Biochemist: The target is an anti-sigma factor antagonist from Fusobacteriota: MLEKEIVNNRVIVSIDMDFTIQEARELKREMKIWEAEDIINVVLDMSRVKYIDSSAIGVLVTLLKYTKKQNGSLKLYSVGDDVMRILKLVNLVSFFDITDKLE

The starting nanobody, numbered sequentially rather than by an antibody scheme, is: QVQLQESGGGLVQAGGSLRLSCAASGSTLRGYIAGWYRQAPGKEREQVAGILPTGIALYADSVKGRFTISRDNDTVYLQMNSLKPEDTAVYYCAAVRLDRRTRKIGPLYWGQGTQVTVSS

Predicted complex (target, then binder):
């Protein structure tokens, strides 16, 4: 189960070392809950993520579409160099707000 | 230990087509994410397209609908149609291994580049 912190209409989700199909499925389930509770701002804490796969890339695109539809935001916090190289290679970096600072 | 070599670049008139190939040696590309970048003179290197080990493809907006990335076990292709002068650049192949068994992301490999020039 992904660790979550909700304050107002923002959720911070902490992802474990592997961001794979299990994490992607859980995030998809959470999006249904977030829509019902008007949570429109999502931060993914990726500081511990060492590995991602196709499922993770797919759900990142889905999250981006969700937050845009809701007029909210998606931030990727503390993305490591290896994961950054993957996002660059699949042409996703320019679509995400990638930051090392949370407000 | 993968070496990447691009081919298929050249001079083409606007509206024309080119097909780039990126051949791997030393190893296959099975299990790799691969992609194409390009760099025009005086500009930053930019992503063009990427392809997952599963074959799922993603594209930069500037080439979507005109370019198609594809792959087999040891070669990555970029079919470029409806070429425009702004597509003129050196095109680079890149690949990185996703190792499912060890849960590790390998190093990023680059080819040496192939020149594509689109005349008006």
């Amino acid at each position: 189960m992904l660790e979550k912190e909700i304050v107002n209409n923002r959720v911070i989700v902490s992802i474990d070392m592997d961001f794979t199909i299990q994490e992607a499925r859980e995030l998809k389930r959470e999006m249904k809950i977030w829509e019902a509770e008007d949570i429109i701002n999502v931060v993914l804490d990726m500081s511990r993520v060492k590995y991602i796969d196709s499922s993770a890339i797919g759900v990142l695109v889905t999250l981006l579409k969700y937050t845009k539809k809701q007029n909210g935001s998606l931030k990727l916090y503390s993305v490591g160099d290896d994961v950054m190289r993957i996002l660059k290679l699949v042409n996703l970096v320019s679509f995400f707000d990638i930051t090392d600072k949370l407000e | 230990q993968v070496q990447l070599q691009e081919s298929g670049g050249g001079l083409v008139q606007a509206g024309g087509s080119l097909r780039l190939s990126c051949a791997a040696s030393g190893s296959t590309l099975r299990g790799y994410i691969a992609g194409w970048y390009r760099q025009a003179p005086g500009k930053e290197r930019e992503q063009v397209a990427g392809i997952l080990p599963t074959g799922i493809a993603l594209y930069a907006d500037s080439v979507k609908g005109r370019f198609t990335i594809s792959r087999d076990n040891d070669t990555v292709y970029l079919q470029m149609n409806s070429l425009k002068p702004e597509d003129t650049a050196v095109y680079y192949c890149a690949a990185v291994r996703l190792d499912r068994r060890t849960r590790k992301i390998g190093p990023l490999y680059w080819g040496q580049g192939t020149q594509v020039t689109v005349s008006s």

Structural biologist: All the structures and binding outcomes here come from computation, not measurement.

Biochemist: The first trial is L108W, in the binder's CDR3, where leucine rests against target R85. I claim it would impair recognition. True?

Structural biologist: True, recognition is predicted to suffer, and the variant has no reliable placement. Tryptophan may be too bulky beside that arginine.

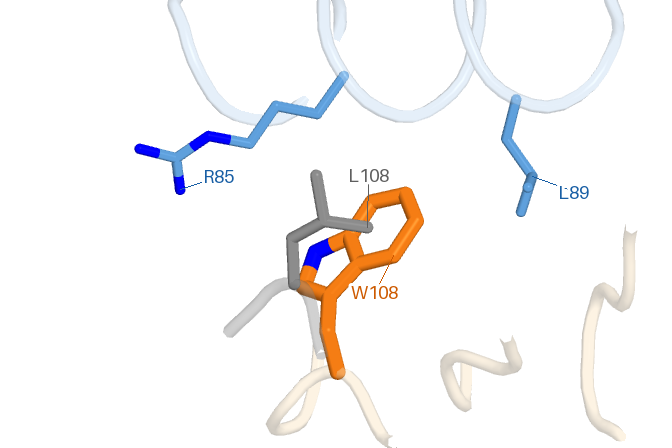
L108W near target R85 and L89, with the old side chain gray, the new one orange and target residues blue. Dashes in these pictures mark polar contacts in a single prediction; some don't hold up in repeat predictions, and the text doesn't count them.

Biochemist: T102S changes a CDR3 threonine with no steady hold on the target. Is it predicted to be the better binder?

Structural biologist: No, predicted comparable. Serine makes no steady contact either, so the lost methyl probably matters little, although binder R100 gains bonds to target Y51 and D53. We keep threonine.

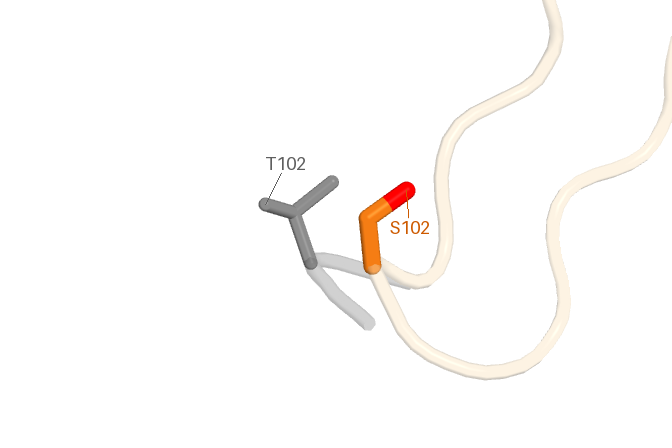
T102S, with no target residue close enough to be drawn.

Biochemist: In CDR2, L58 lies against target V90 and L92. I need something at least as good as the baseline. Does L58N clear that bar?

Structural biologist: Yes, it is predicted to surpass it, and becomes the baseline. The polar asparagine only grazes those hydrophobic residues, so the contacts don't explain the gain.

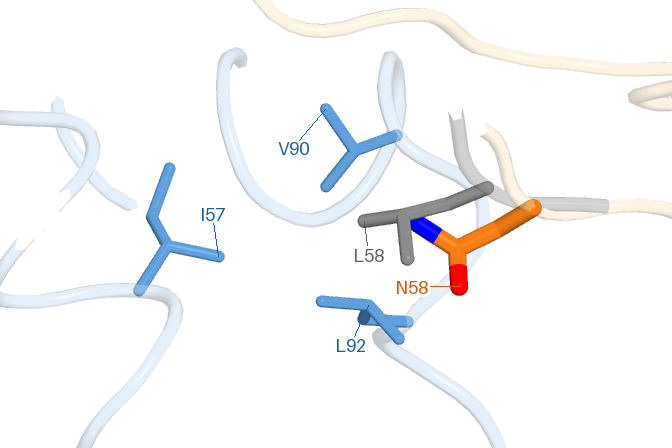
L58N beside target I57, V90 and L92.

Biochemist: R100, in CDR3, just brushes target Y51. If I order R100S, should I expect better or worse binding?

Structural biologist: Neither, the prediction is about the same. Serine brushes Y51 too, suggesting that arginine's length and charge add little in this pose. The baseline stays.

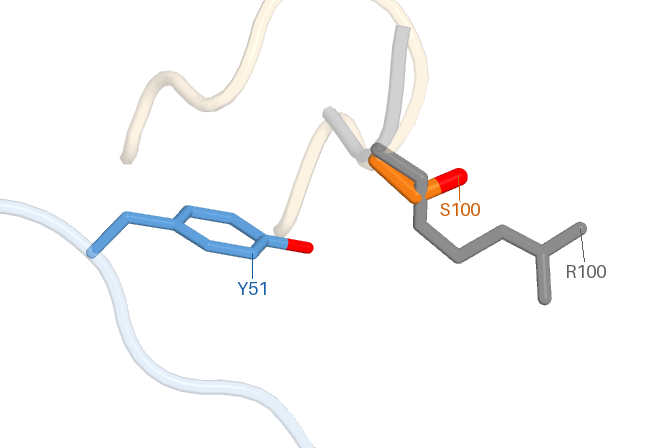
R100S beside target Y51.

Biochemist: Next is N58Y/Y59F. N58 grazes target V90 and L92, while the backbone of Y59 hydrogen-bonds to target N91. True or false: binding changes very little.

Structural biologist: False; predicted binding improves, and we carry both forward. Y58 lies against V90 and L92 and hydrogen-bonds to the V90 backbone, while F59 only skims target F95. The pose shifts: binder I33 leaves target I86 and L89 and joins binder P53 against target S54, and framework Y37 trades its bond to the target K88 backbone for one to N91. A ring with a hydroxyl plausibly suits a hydrophobic patch with exposed backbone, but neither change is isolated.

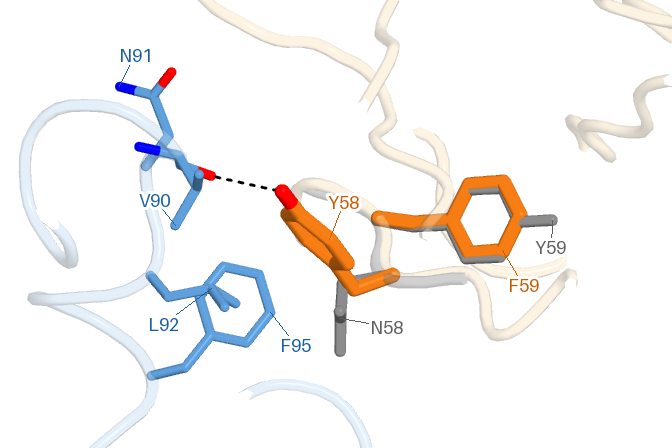
N58Y/Y59F with target V90, N91, L92 and F95, the old binder laid onto the new pose.

Biochemist: I105, in CDR3, sits against target R85 and I86. Assess whether I105L damages binding.

Structural biologist: It does, severely, in the prediction, and no dependable pose emerges. Leucine is the same size but branches farther from the backbone, so shape seems to matter on this helix.

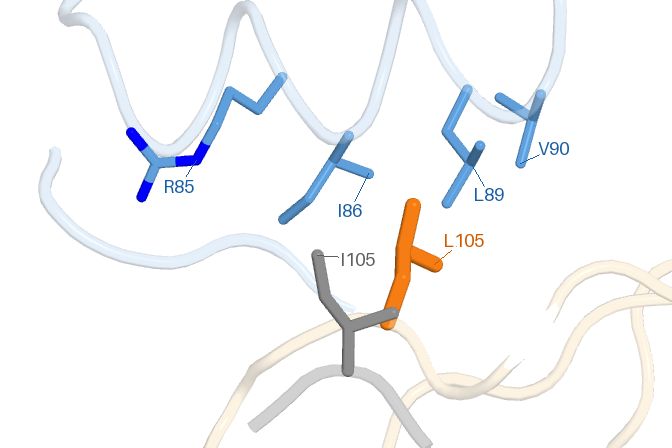
I105L near target R85, I86, L89 and V90.

Biochemist: In the current pose, R100 contacts target I21. My claim is that R100Y would impair recognition. True?

Structural biologist: True, predicted recognition weakens. Tyrosine lies against target D53, and binder Y58 loses its packing with target V90. Since serine was tolerated earlier, I suspect the rigid ring more than the lost charge.

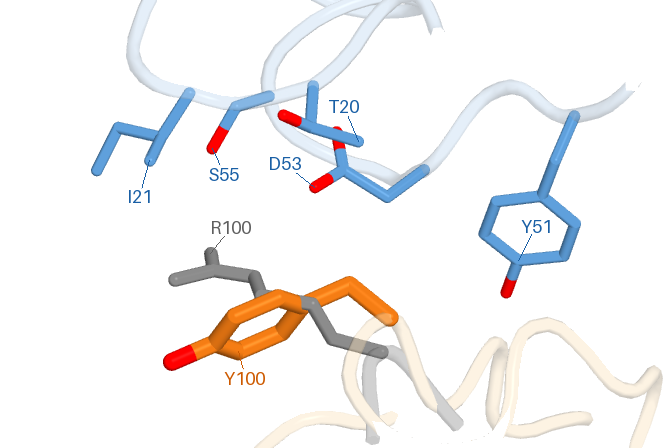
R100Y among target T20, I21, Y51, D53 and S55.

Biochemist: Now L52Y/R103L. L52, in CDR2, touches target I57; R103, in CDR3, lies against target Y51 and D18, forming a salt bridge with the latter. Is this predicted to be the better binder?

Structural biologist: No, predicted far worse, with no trustworthy pose. Leucine cannot make the salt bridge, and tyrosine may crowd I57. Either or both could be responsible.

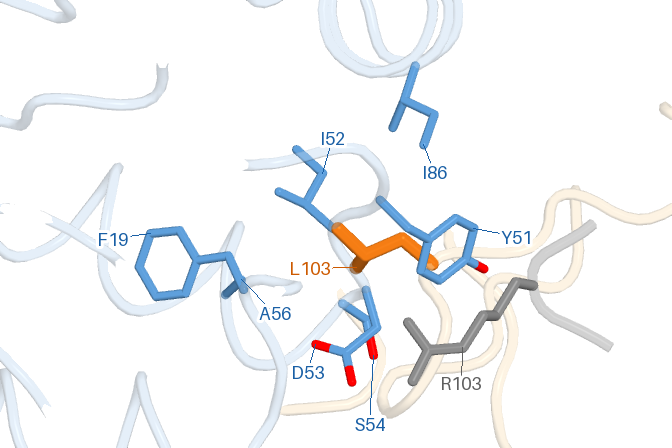
R103L with target residues including F19, Y51 and D53, the variant laid onto the earlier design's pose.

Biochemist: A57, in CDR2, has only glancing contact with target K65. Does A57L at least match the baseline?

Structural biologist: No, it is predicted to fall short. Leucine finds no steady partner. Binder I105 picks up target D82, but binder I33, Y37 and I56 lose their contacts with target S54, N91 and V61, respectively. The extra bulk may unsettle the fit.

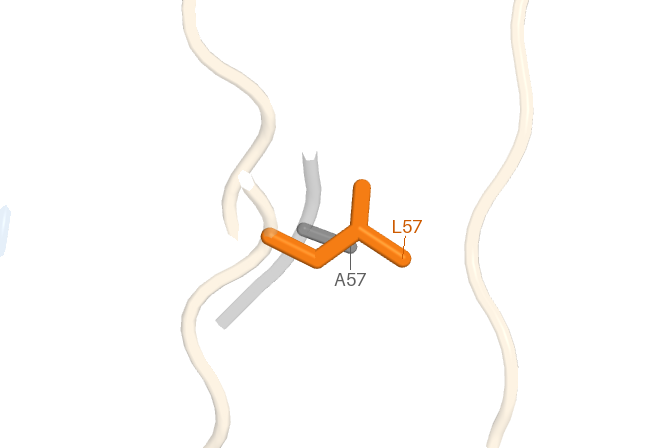
A57L, the old binder laid onto the new pose, with no target residue close enough to be drawn.

Biochemist: Consider Y58N/L98N. Y58 covers target V90 and L92 and bonds to the V90 backbone; L98, in CDR3, rests on target D53 and I86. Would I be ordering a better or worse binder?

Structural biologist: Worse; predicted binding drops. N58 keeps only L92, while N98 hydrogen-bonds to target Y51 and the backbone of target I52. The pose shifts, returning binder I33 to target I86 and L89. The new polar bonds apparently don't repay the lost packing, though I can't divide the blame.

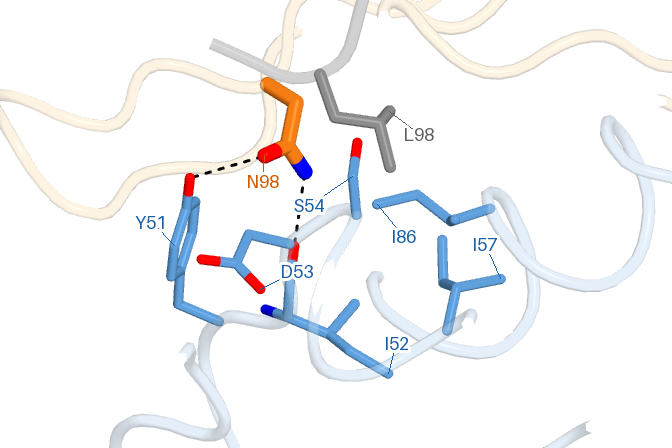
L98N among target Y51, I52, D53, S54, I57 and I86.

Biochemist: V96, in CDR3, meets target L89. True or false: V96A changes binding very little.

Structural biologist: False; predicted binding deteriorates sharply, and the binder's placement becomes uncertain. Alanine probably leaves a gap against L89, and may also give the loop less support.

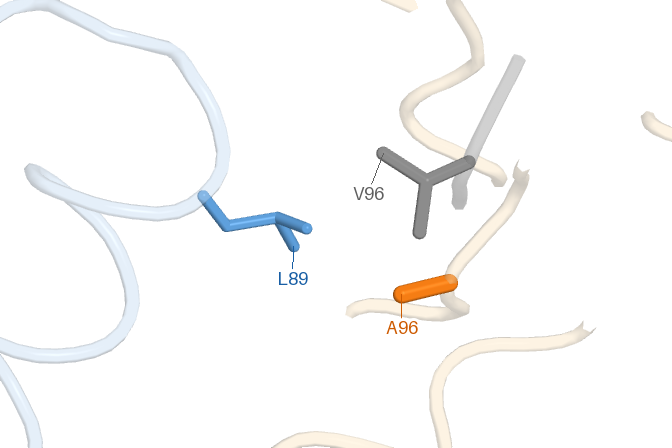
V96A beside target L89.

Biochemist: L52 touches target I57, and F59 skims target F95. Assess whether L52R/F59L damages binding.

Structural biologist: It does; modelled binding suffers badly, with no credible pose. Arginine would put a charge against hydrophobic I57. Both trials replacing L52 fare very poorly, which suggests keeping it, but each includes a second change.

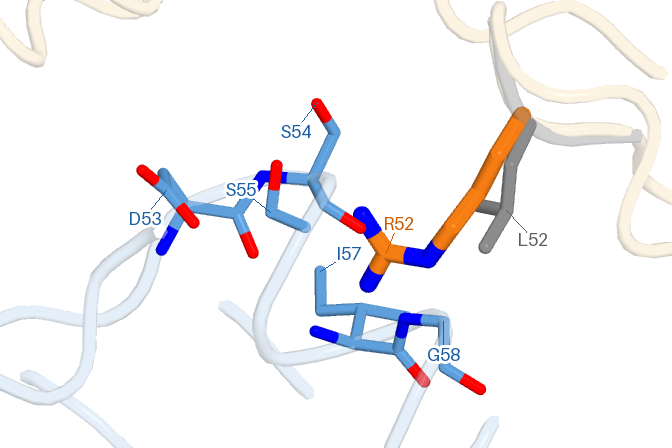
L52R near target D53, S54, S55, I57 and G58, the variant laid onto the earlier design's pose.

Biochemist: Back to L98, against target D53 and I86. I say L98I would impair recognition. True?

Structural biologist: True, and the predicted loss is large, leaving no reliable pose to inspect. Branching next to the backbone may spoil the fit or the loop's shape. As at binder position 105, these isomers don't seem interchangeable.

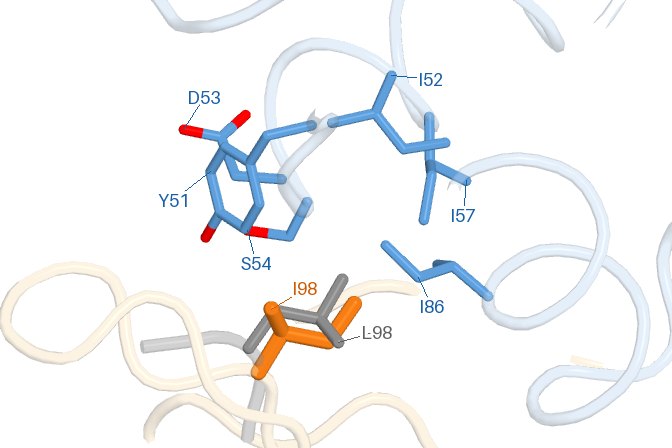
L98I among target Y51, I52, D53, S54, I57 and I86.

Biochemist: R103 has its salt bridge to target D18 and its contact with target Y51. Is R103K predicted to be the better binder?

Structural biologist: Yes, predicted better, so it becomes the baseline. Lysine preserves both interactions. Binder Y58 swaps packing on target V90 for F95, and binder R100 reaches target T20. The slimmer cation may fit more easily, though the contacts offer no clear explanation.

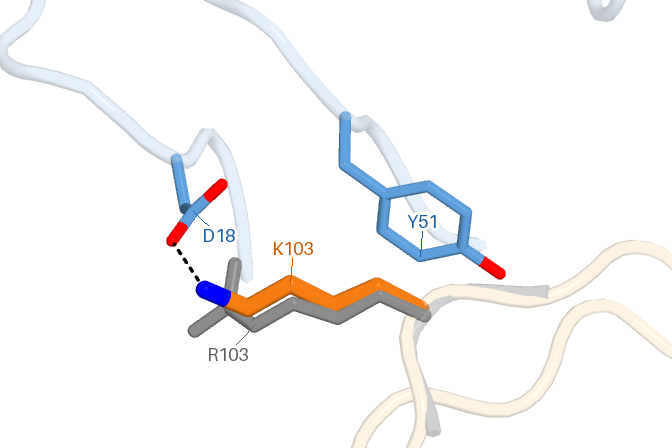
R103K beside target D18 and Y51.

Biochemist: Next, D99S/R100S in CDR3. The D99 backbone hydrogen-bonds to target Y51, and R100 lies against target T20 and D53. Is the variant at least as good as the baseline?

Structural biologist: Yes, it is predicted to exceed it, and both changes stay. S99 keeps the backbone bond, and S100 hydrogen-bonds to D53. Removing a negative charge near that aspartate may help. R100S alone made little difference earlier, but in another pose, so I can't credit D99S alone.

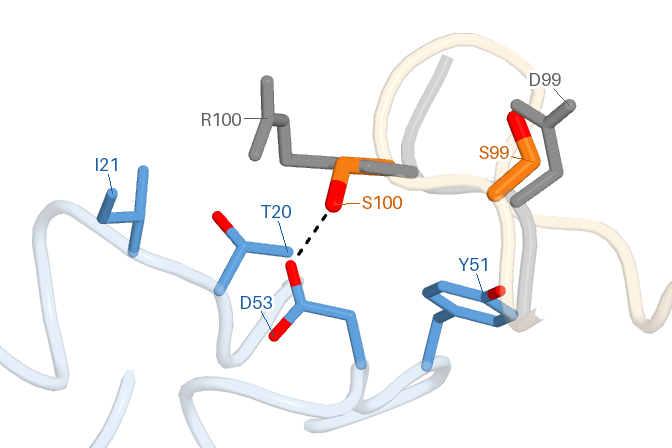
D99S/R100S with target T20, I21, Y51 and D53.

Biochemist: F59 still skims target F95, and L98 rests on target D53 and I86. If I order F59K/L98F, is binding expected to be better or worse?

Structural biologist: Worse, by the prediction. K59 remains marginal against F95. F98 spreads across target Y51 through S54, plus I57 and I86, yet the hydrogen bonds from binder Y37, S99 and S100 disappear. The ring may displace its neighbours, though the lysine could contribute too.

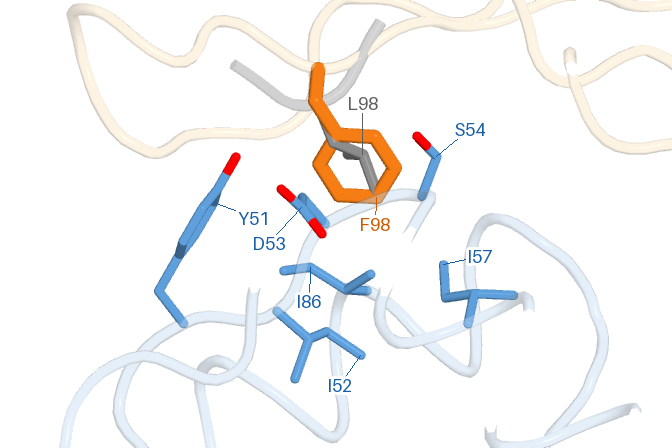
L98F among target Y51, I52, D53, S54, I57 and I86.

Biochemist: Take A57D/Y58F. A57 grazes target K65; Y58 touches target L92 and F95 and bonds to the V90 backbone. True or false: binding changes very little.

Structural biologist: False; predicted binding declines. D57 gains a salt bridge and a backbone hydrogen bond to K65. F58 keeps the packing but lacks the hydroxyl for V90, and binder Y37 loses its bond to target N91. Those losses may outweigh the new charge pair, though aspartate could itself be disruptive.

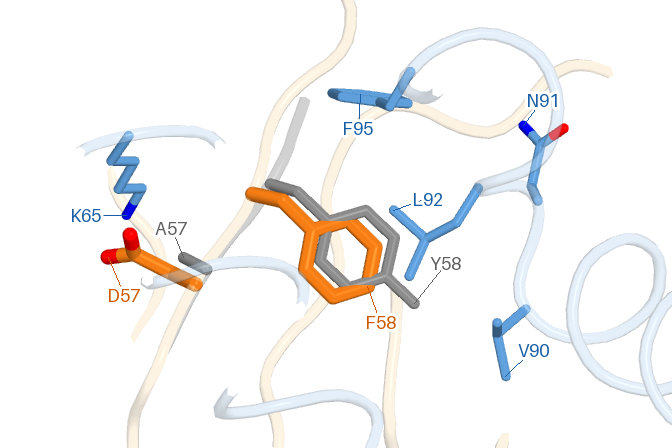
A57D/Y58F with target K65, V90, N91, L92 and F95.

Biochemist: Which design comes out best overall?

Structural biologist: The one carrying L58Y/Y59F/D99S/R100S/R103K. It is predicted to bind far better than the start, with moderate confidence in its interface.

Its sequence is: QVQLQESGGGLVQAGGSLRLSCAASGSTLRGYIAGWYRQAPGKEREQVAGILPTGIAYFADSVKGRFTISRDNDTVYLQMNSLKPEDTAVYYCAAVRLSSRTKKIGPLYWGQGTQVTVSS

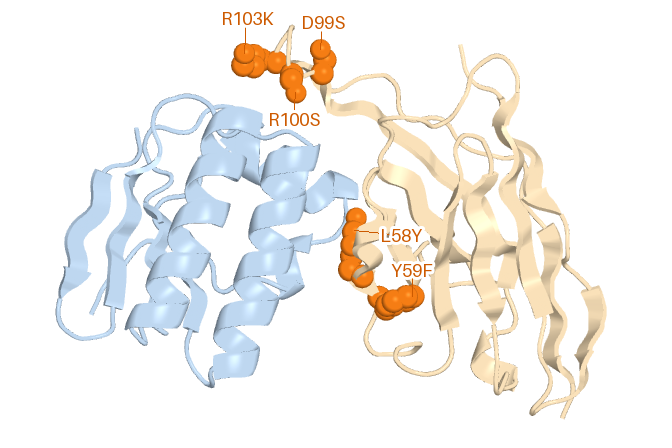
The whole final complex, with the target pale blue, the binder pale orange and side chains that differ from the start as orange spheres.

Biochemist: What does this target want from a binder?

Structural biologist: The predictions favor closely fitted aliphatic side chains against its helices: binder V96 on target L89, and binder L98 and I105 on target I86. Leucine at binder 52, facing target I57, is less firmly established. At binder 58 they favor tyrosine, covering target L92 and F95 while bonding to the V90 backbone, with framework Y37 bonding to target N91 nearby.

Along the target's loops, they favor lysine at binder 103 beside D18 and Y51, and small polar residues at binder 99 and 100, bonding to Y51 and D53.

They argue against shrinking binder V96, exchanging leucine and isoleucine at 98 or 105, and adding bulk such as leucine at 57, tyrosine at 100 or tryptophan at 108. Extra contacts or a new salt bridge are no guarantee of better predicted binding when existing hydrogen bonds are lost along the way.